The target is the bacterial Transcriptional coactivator p15 (PC4) C-terminal domain-containing protein.

Target sequence: MKQVAQLDVTDNKRLVLSIGEFRGAERVDLRQYVKVKDTDEYIPTPKGINFSAEWIDDFVKMVEKLKEN

Starting nanobody, numbered sequentially along the chain: EVQLVESGGGVVQPGGSLRLSCAASGFTFGAYAMYWYRQAAGIERELIASILDIGLIWYVDSVKGRFTISRDNSENTMYLQMNSLRAEDTGLYYCARLDEDDEDAILLTAKDMGYWGQGTLVTVSS

Predicted starting complex, target first:
């Protein structure tokens, strides 16, 4: 998976947007990463969603609805 | 009851290989991230590898390129293939799973794990 964006939530938590191949299909992953103790390294946690890259345009449309409120 | 049982440890020479197994029972194995820790004498347990339910994998730098984590959800088993073993890899190896209620696993320390195996000993000596 290749990271395309991140949002620093706290000093120890990030929300990371990634894209890459998984089992022959291109996948998007949006996931919480947490800092490894006593390092600057962040690792993925179980808190996230993973979906097909074919849904990217639909996902963007869904997120844009937040700006309509 | 959640149970985790490690196996596959032993004594090997430097440069050797071992494959560890973690047999899981008492929960829906495929729904959970699984973790490998190791503990050398006089040191606290160190997280060395993780594998998420979706297959995302992480390794600590000291084992990257030498160790391979995998899982077989049909067998409720996680594996750690350990190649190019070094003396510093000597220690007790544990598999672990997060507590169901640990919403704040901020640092993924040993305190965040709710379930542990009893460990399997790996000794790398000439």
């Amino acid at each position: 998976m290749k990271q395309v964006a991140q949002l620093d939530v706290t000093d120890n938590k990030r929300l990371v947007l990634s894209i890459g191949e998984f089992r022959g299909a291109e996948r998007v992953d949006l996931r919480q990463y947490v800092k490894v103790k006593d390092t600057d390294e962040y690792i993925p946690t179980p808190k996230g969603i993973n979906f097909s890259a074919e849904w990217i345009d639909d996902f963007v449309k869904m997120v844009e609805k937040l700006k309509e409120n | 009851e959640v149970q985790l049982v490690e196996s596959g440890g032993g004594v090997v020479q430097p440069g050797g290989s071992l494959r560890l197994s973690c047999a899981a029972s008492g929960f829906t194995f495929g729904a959970y991230a699984m973790y490998w820790y190791r503990q050398a004498a006089g040191i606290e347990r160190e997280l060395i590898a993780s594998i998420l339910d979706i297959g995302l994998i992480w390794y600590v730098d000291s084992v990257k390129g030498r160790f391979t984590i995998s899982r077989d959800n049909s067998e409720n088993t996680m594996y750690l293939q350990m190649n190019s073993l070094r003396a510093e890899d000597t220690g007790l190896y544990y598999c672990a799973r997060l507590d169901e209620d640990d919403e704040d696993a901020i640092l993924l320390t040993a305190k965040d794990m709710g379930y542990w195996g009893q460990g399997t000993l790996v000794t790398v000596s000439s």

All structures and outcomes described here are computed predictions about the binding interface, not measurements.

Round 1 gives the binder glutamate in place of Tyr35 and threonine in place of Leu52, and is predicted to be tolerated. The smaller Thr52 keeps target Thr45 and reaches Pro44, but gives up Arg31 and Pro46, while binder position 35 stays peripheral. The pose shifts, with gains and losses that may offset each other. The starting design remains the incumbent, the best so far.

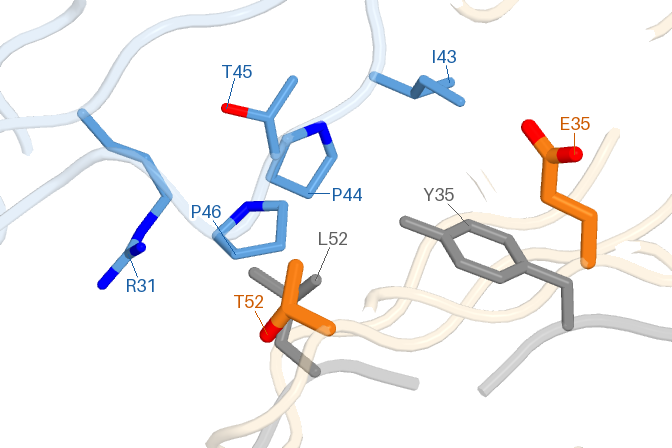
Substitutions to Thr52 and Glu35, with old side chains gray, new ones orange, and target Arg31 and Ile43 to Pro46 blue. Only one of the repeated predictions is pictured each time, with dashes for its possible hydrogen bonds; the text counts only contacts that most of the models share.

In round 2, serine in place of Leu56 and asparagine in place of Ile106 are predicted to be damaging. The leucine lay against target Arg31, and the isoleucine against target Asn12 and Lys13. Small polar groups may sacrifice that packing, but no reliable pose is available to check.

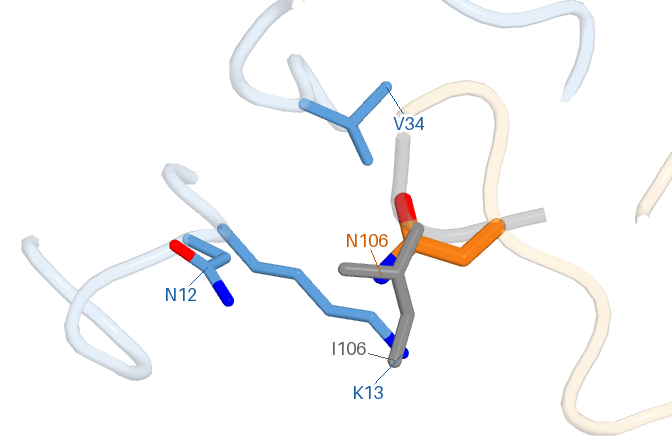
The substitution to Asn106, near target Asn12, Lys13 and Val34.

Round 3 tries isoleucine in place of Leu52, glycine in place of Ile54 and alanine in place of Glu103. The set is predicted to be damaging, and its placement is uncertain. Glycine removes the side chain that met target Asn50, a plausible cost that cannot be separated from the other substitutions.

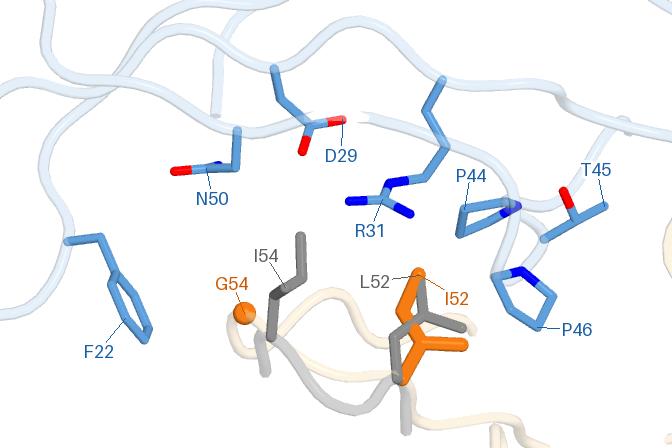
Substitutions to Ile52 and Gly54, with target Arg31, Pro46 and Asn50.

Aspartate in place of both Trp58 and Ile106 is predicted to be damaging in round 4. The tryptophan covered target Val36 and Ile43 and hydrogen-bonded to Glu41. No dependable pose emerges, but Asp58 would strip away that cover and could repel the target glutamate.

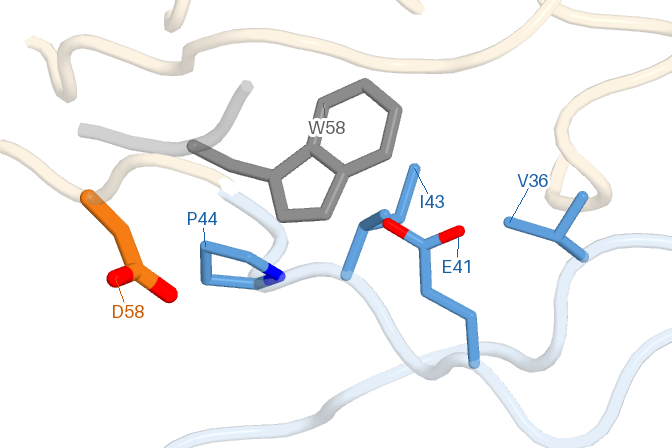
The substitution to Asp58, near target Val36, Glu41 and Ile43.

Round 5, with phenylalanine in place of Tyr59 and alanine in place of Leu108, is predicted to be tolerated, leaving the incumbent unchanged. Either ring at position 59 only grazes target Glu41. Ala108 exchanges target Val34 and Ile43 for Val36 and Lys37, which suggests some latitude in size here.

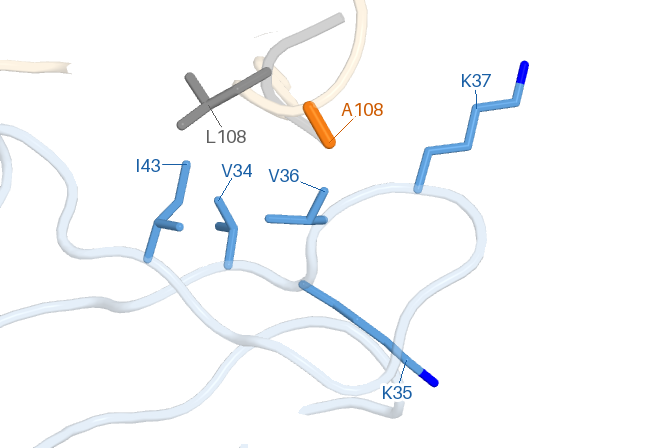
The substitution to Ala108, beside target Val34 to Lys37 and Ile43.

Round 6 combines isoleucine in place of Leu52 with aspartate in place of Ile106. The pair is predicted to be strongly advantageous, and this design becomes the incumbent. Ile52 retains target Arg31, Thr45 and Pro46 and adds Pro44. Asp106 replaces nonpolar packing with a salt bridge to target Lys13, and binder Asp104 gains one to target Lys47, so charge pairing probably helps. Both substitutions appeared earlier in damaging sets, a reminder that a group's result does not judge each member.

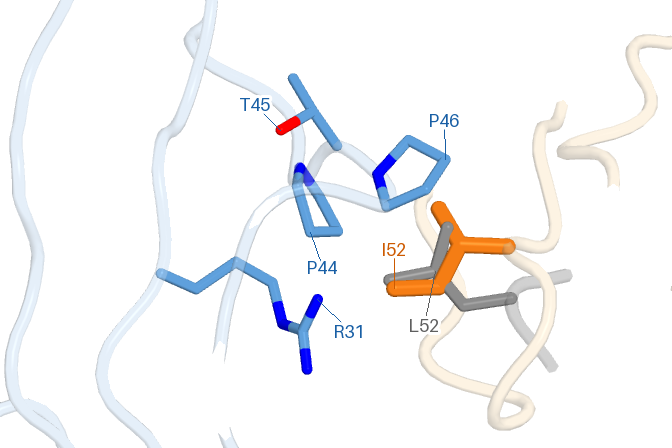
The substitution to Ile52, with target Arg31 and Pro44 to Pro46.

Round 7 introduces isoleucine in place of Leu56 and valine in place of both Glu103 and Leu107, which together are predicted to be severely damaging. Val103 now rests on target Lys47, but position 56 loses target Phe22 and Arg31, and position 107 loses target Lys35. Binder Ile52 also leaves target Thr45 and Pro46, suggesting a wider disturbance of its loop, CDR2.

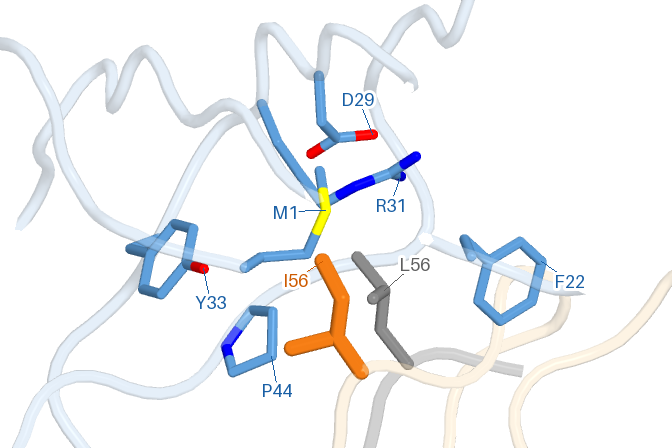
The substitution to Ile56, near target Phe22, Arg31 and Pro44.

Leucine in place of Ile54, alanine in place of Gly55 and asparagine in place of Asp104 make up round 8, which is predicted to be highly damaging. Ile54 sat against target Phe22, Arg31 and Asn50, while Asp104 paired with target Lys47. Altered branching and lost charge are both possible causes, as the variant cannot be placed reliably.

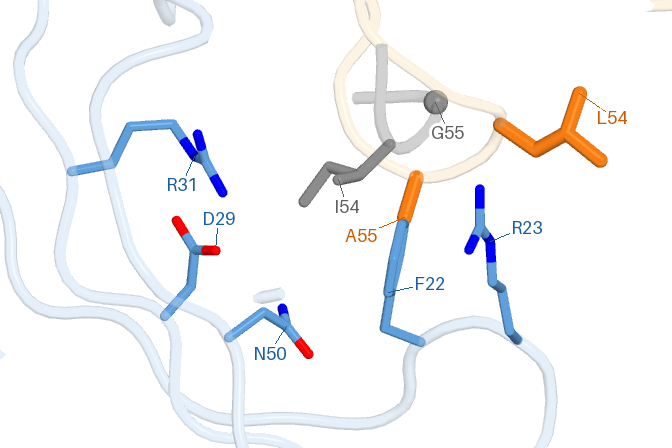
Substitutions to Leu54 and Ala55, overlaid on the incumbent's pose near target Phe22, Arg23 and Asn50.

Round 9 brings glutamate in place of both Ile54 and Asp104, with tyrosine in place of Asp106. This is predicted to be severely damaging. The geometry is unresolved, but tyrosine cannot keep the salt bridge to target Lys13, and Glu54 puts a charge where a hydrocarbon side chain fitted.

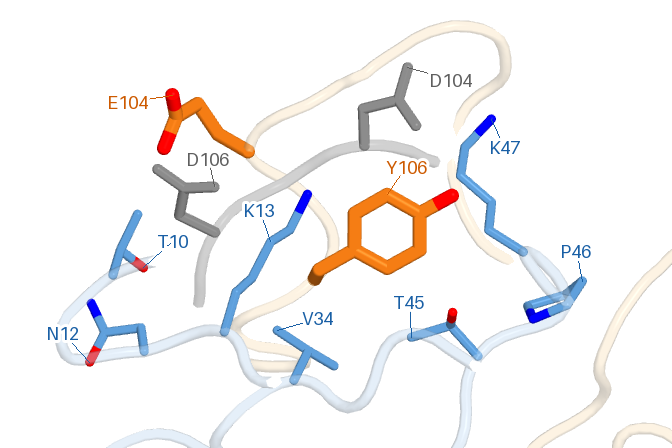
Substitutions to Tyr106 and Glu104, overlaid on the incumbent's pose near target Lys13 and Lys47.

In round 10, tyrosine in place of Asp53, glycine in place of Ile54 and valine in place of Leu107 are predicted to be very damaging. Asp53 only brushed target Pro46, whereas Leu107 met target Asn12, Lys35 and Lys37. Removing the Ile54 side chain is again a suspect, though there is no trustworthy pose to support this.

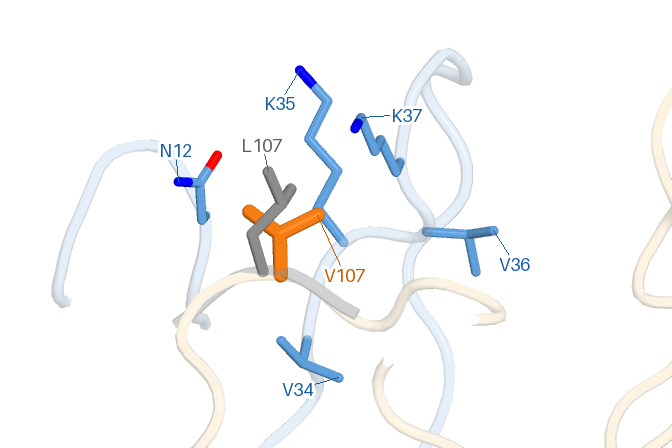
The substitution to Val107, with target Asn12, Lys35 and Lys37.

Round 11 puts isoleucine in place of Leu56, proline in place of Ala105 and valine in place of Leu107. The combination is predicted to be advantageous, and all three pass into the incumbent. Ile56 keeps target Phe22, Arg31 and Pro44, and Val107 keeps target Lys35 and Lys37. Pro105 makes a backbone hydrogen bond to target Lys13, whose salt bridge moves from binder Asp106 to Asp104. Asp104 also gains a hydrogen bond to target Gln32, and Asp106 one to target Asn12.

Round 7 shared Ile56 and Val107, so the difference lies in adding Pro105, keeping Glu103, or both. Proline restricts the backbone and may hold the CDR3 loop in a suitable shape.

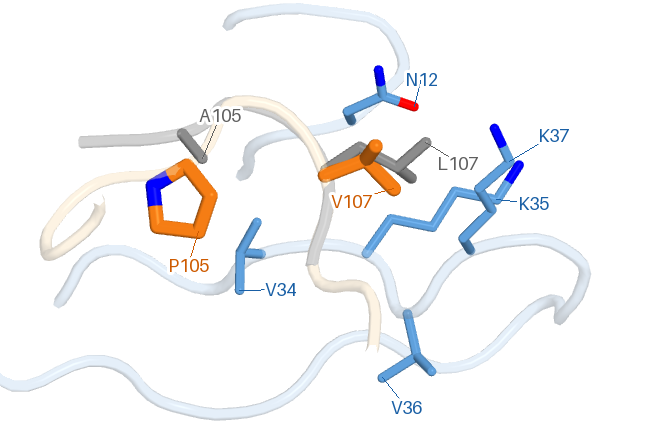
Substitutions to Val107 and Pro105, near target Asn12 and Val34 to Lys37.

Leucine in place of Ile54 and glutamate in place of Asp104 are predicted to be severely damaging in round 12. Glu104 still touches target Lys47, but lacks the salt bridges and the bond to target Gln32. Since the charge is unchanged, side-chain length seems to matter. Leu54 meanwhile gains target Phe22 but loses Arg31 and the backbone bond to Arg23.

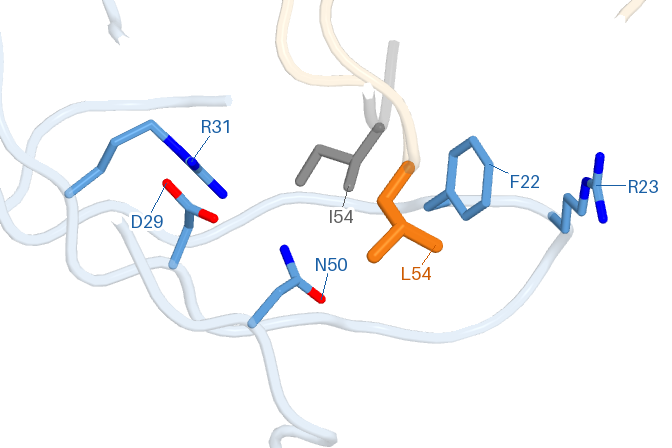
The substitution to Leu54, with target Phe22, Arg23, Arg31 and Asn50.

Round 13 tests leucine in place of Asp106 and tryptophan in place of Leu108, a pair predicted to be highly damaging. Leu106 gives up the hydrogen bond to target Asn12. Trp108 preserves the backbone bonds to target Lys35 and Lys37 and the packing against Val36 and Ile43, so its bulk wins no new partner. Binder Ala33, Leu47 and Ile52 lose contacts too, hinting at a poorer overall fit.

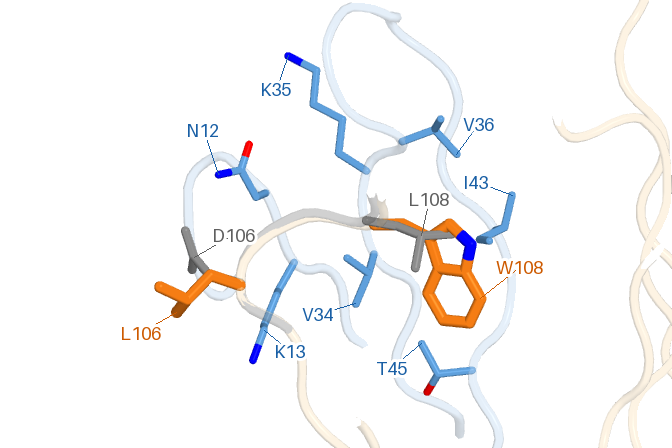
Substitutions to Trp108 and Leu106, near target Asn12, Lys35, Val36 and Ile43.

With methionine in place of Ile54 and leucine in place of Gly55, round 14 is predicted to be damaging. Leu55 reaches target Met1, Phe22 and Arg27, but Met54 trades target Arg23, Arg31 and Asn50 for Phe22. The new packing apparently fails to repay what is displaced.

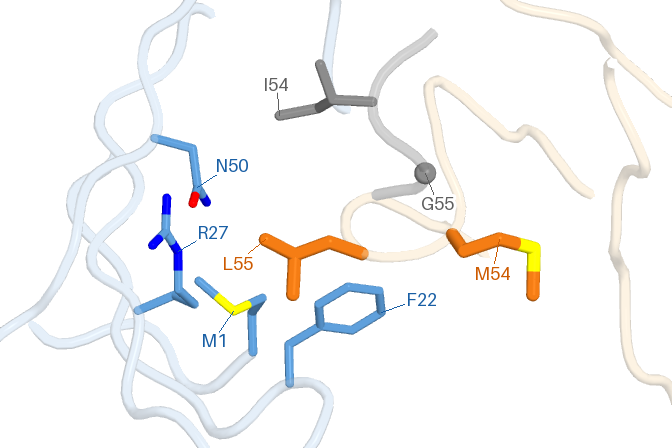
Substitutions to Met54 and Leu55, with the old binder superposed on the new pose near target Met1, Phe22 and Arg27.

In round 15, tryptophan in place of Ile52 and tyrosine in place of Asp104 are predicted to be very damaging. No convincing pose results. Tryptophan may be too large for the site formed by target Arg31 and Pro44 to Pro46, and tyrosine offers no charge to target Lys13 and Lys47.

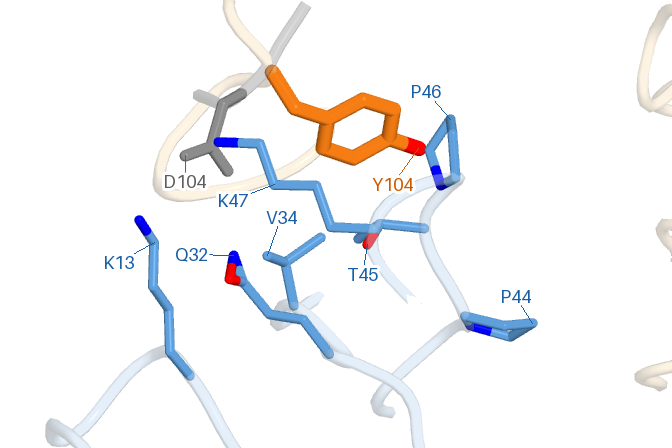
The substitution to Tyr104, with target Lys13, Gln32 and Lys47.

Round 16 uses isoleucine in place of Asp53, tryptophan in place of Ile56 and glutamine in place of Asp104. These are predicted to be severely damaging. Neutral glutamine cannot form the aspartate's salt bridges, and tryptophan might crowd target Phe22 and Arg31, although the arrangement of the complex is uncertain.

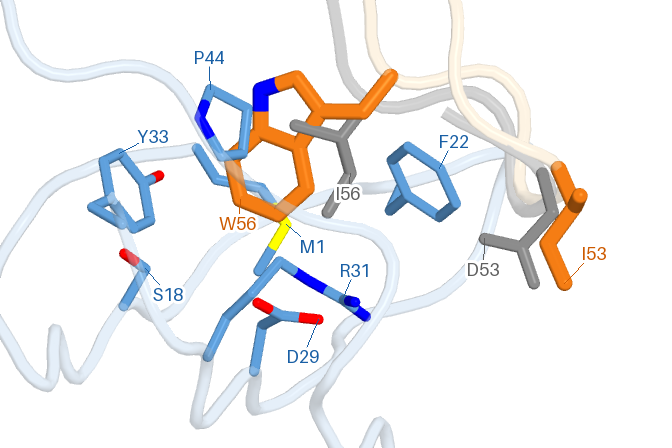
Substitutions to Trp56 and Ile53, near target Phe22, Arg31 and Pro44.

Phenylalanine in place of Ile54 and glycine in place of Asp104, in round 17, are predicted to be highly damaging. Phe54 retains only target Asn50, and Gly104 scarcely reaches target Lys47. Binder Asp106 recovers its salt bridge to target Lys13, which appears too little to replace the network around Asp104.

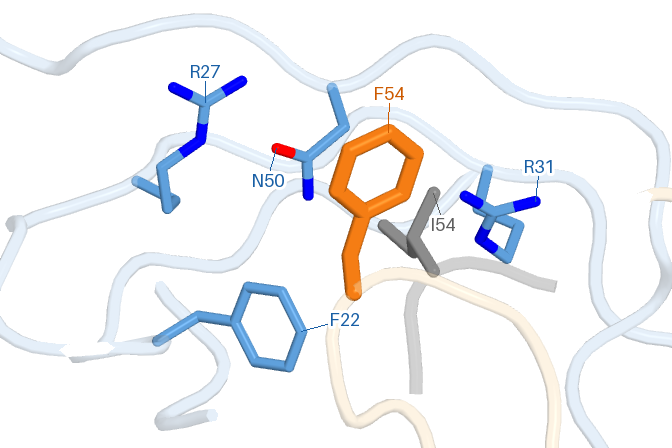
The substitution to Phe54, with the old binder superposed on the new pose near target Phe22, Arg31 and Asn50.

The best design is the incumbent from round 11, carrying Ile52, Ile56, Pro105, Asp106 and Val107. It is predicted to be far better than the start, with moderate confidence in the modelled interface.

Final sequence: EVQLVESGGGVVQPGGSLRLSCAASGFTFGAYAMYWYRQAAGIERELIASIIDIGIIWYVDSVKGRFTISRDNSENTMYLQMNSLRAEDTGLYYCARLDEDDEDPDVLTAKDMGYWGQGTLVTVSS

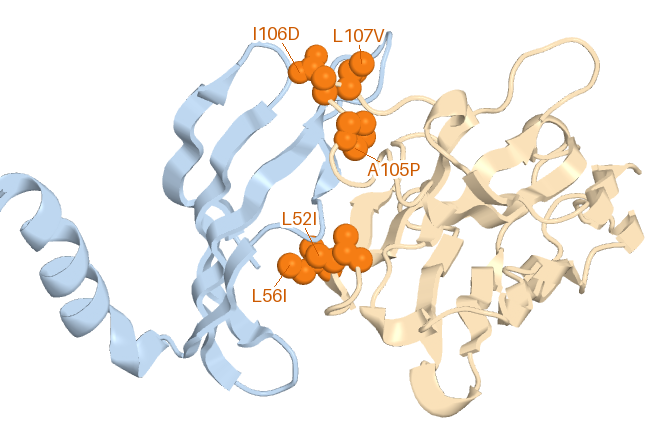
The whole complex, with the target pale blue, the binder pale orange and the substituted side chains as orange spheres.

The predictions favor a binder with compact hydrophobic side chains in CDR2: Ile52, Ile54 and Ile56 together cover target Phe22, Arg31, Pro44 to Pro46 and Asn50. Nearby, Trp58 supplies a ring for target Ile43 and a hydrogen bond for target Glu41. In CDR3 they favor short acidic side chains flanking Pro105, with Asp104 engaging target Lys13, Gln32 and Lys47, and Asp106 engaging target Asn12. Modest nonpolar residues at binder positions 107 and 108 lie along target Lys35 to Lys37, secured by backbone hydrogen bonds from 108.

The predictions disfavor replacing binder Ile54 or Asp104, even with close relatives, as well as removing the acid at 106, adding one at 58, or putting tryptophan at 52, 56 or 108. Each of these substitutions was tried alongside others, so the preferences are inferred from combinations rather than established position by position.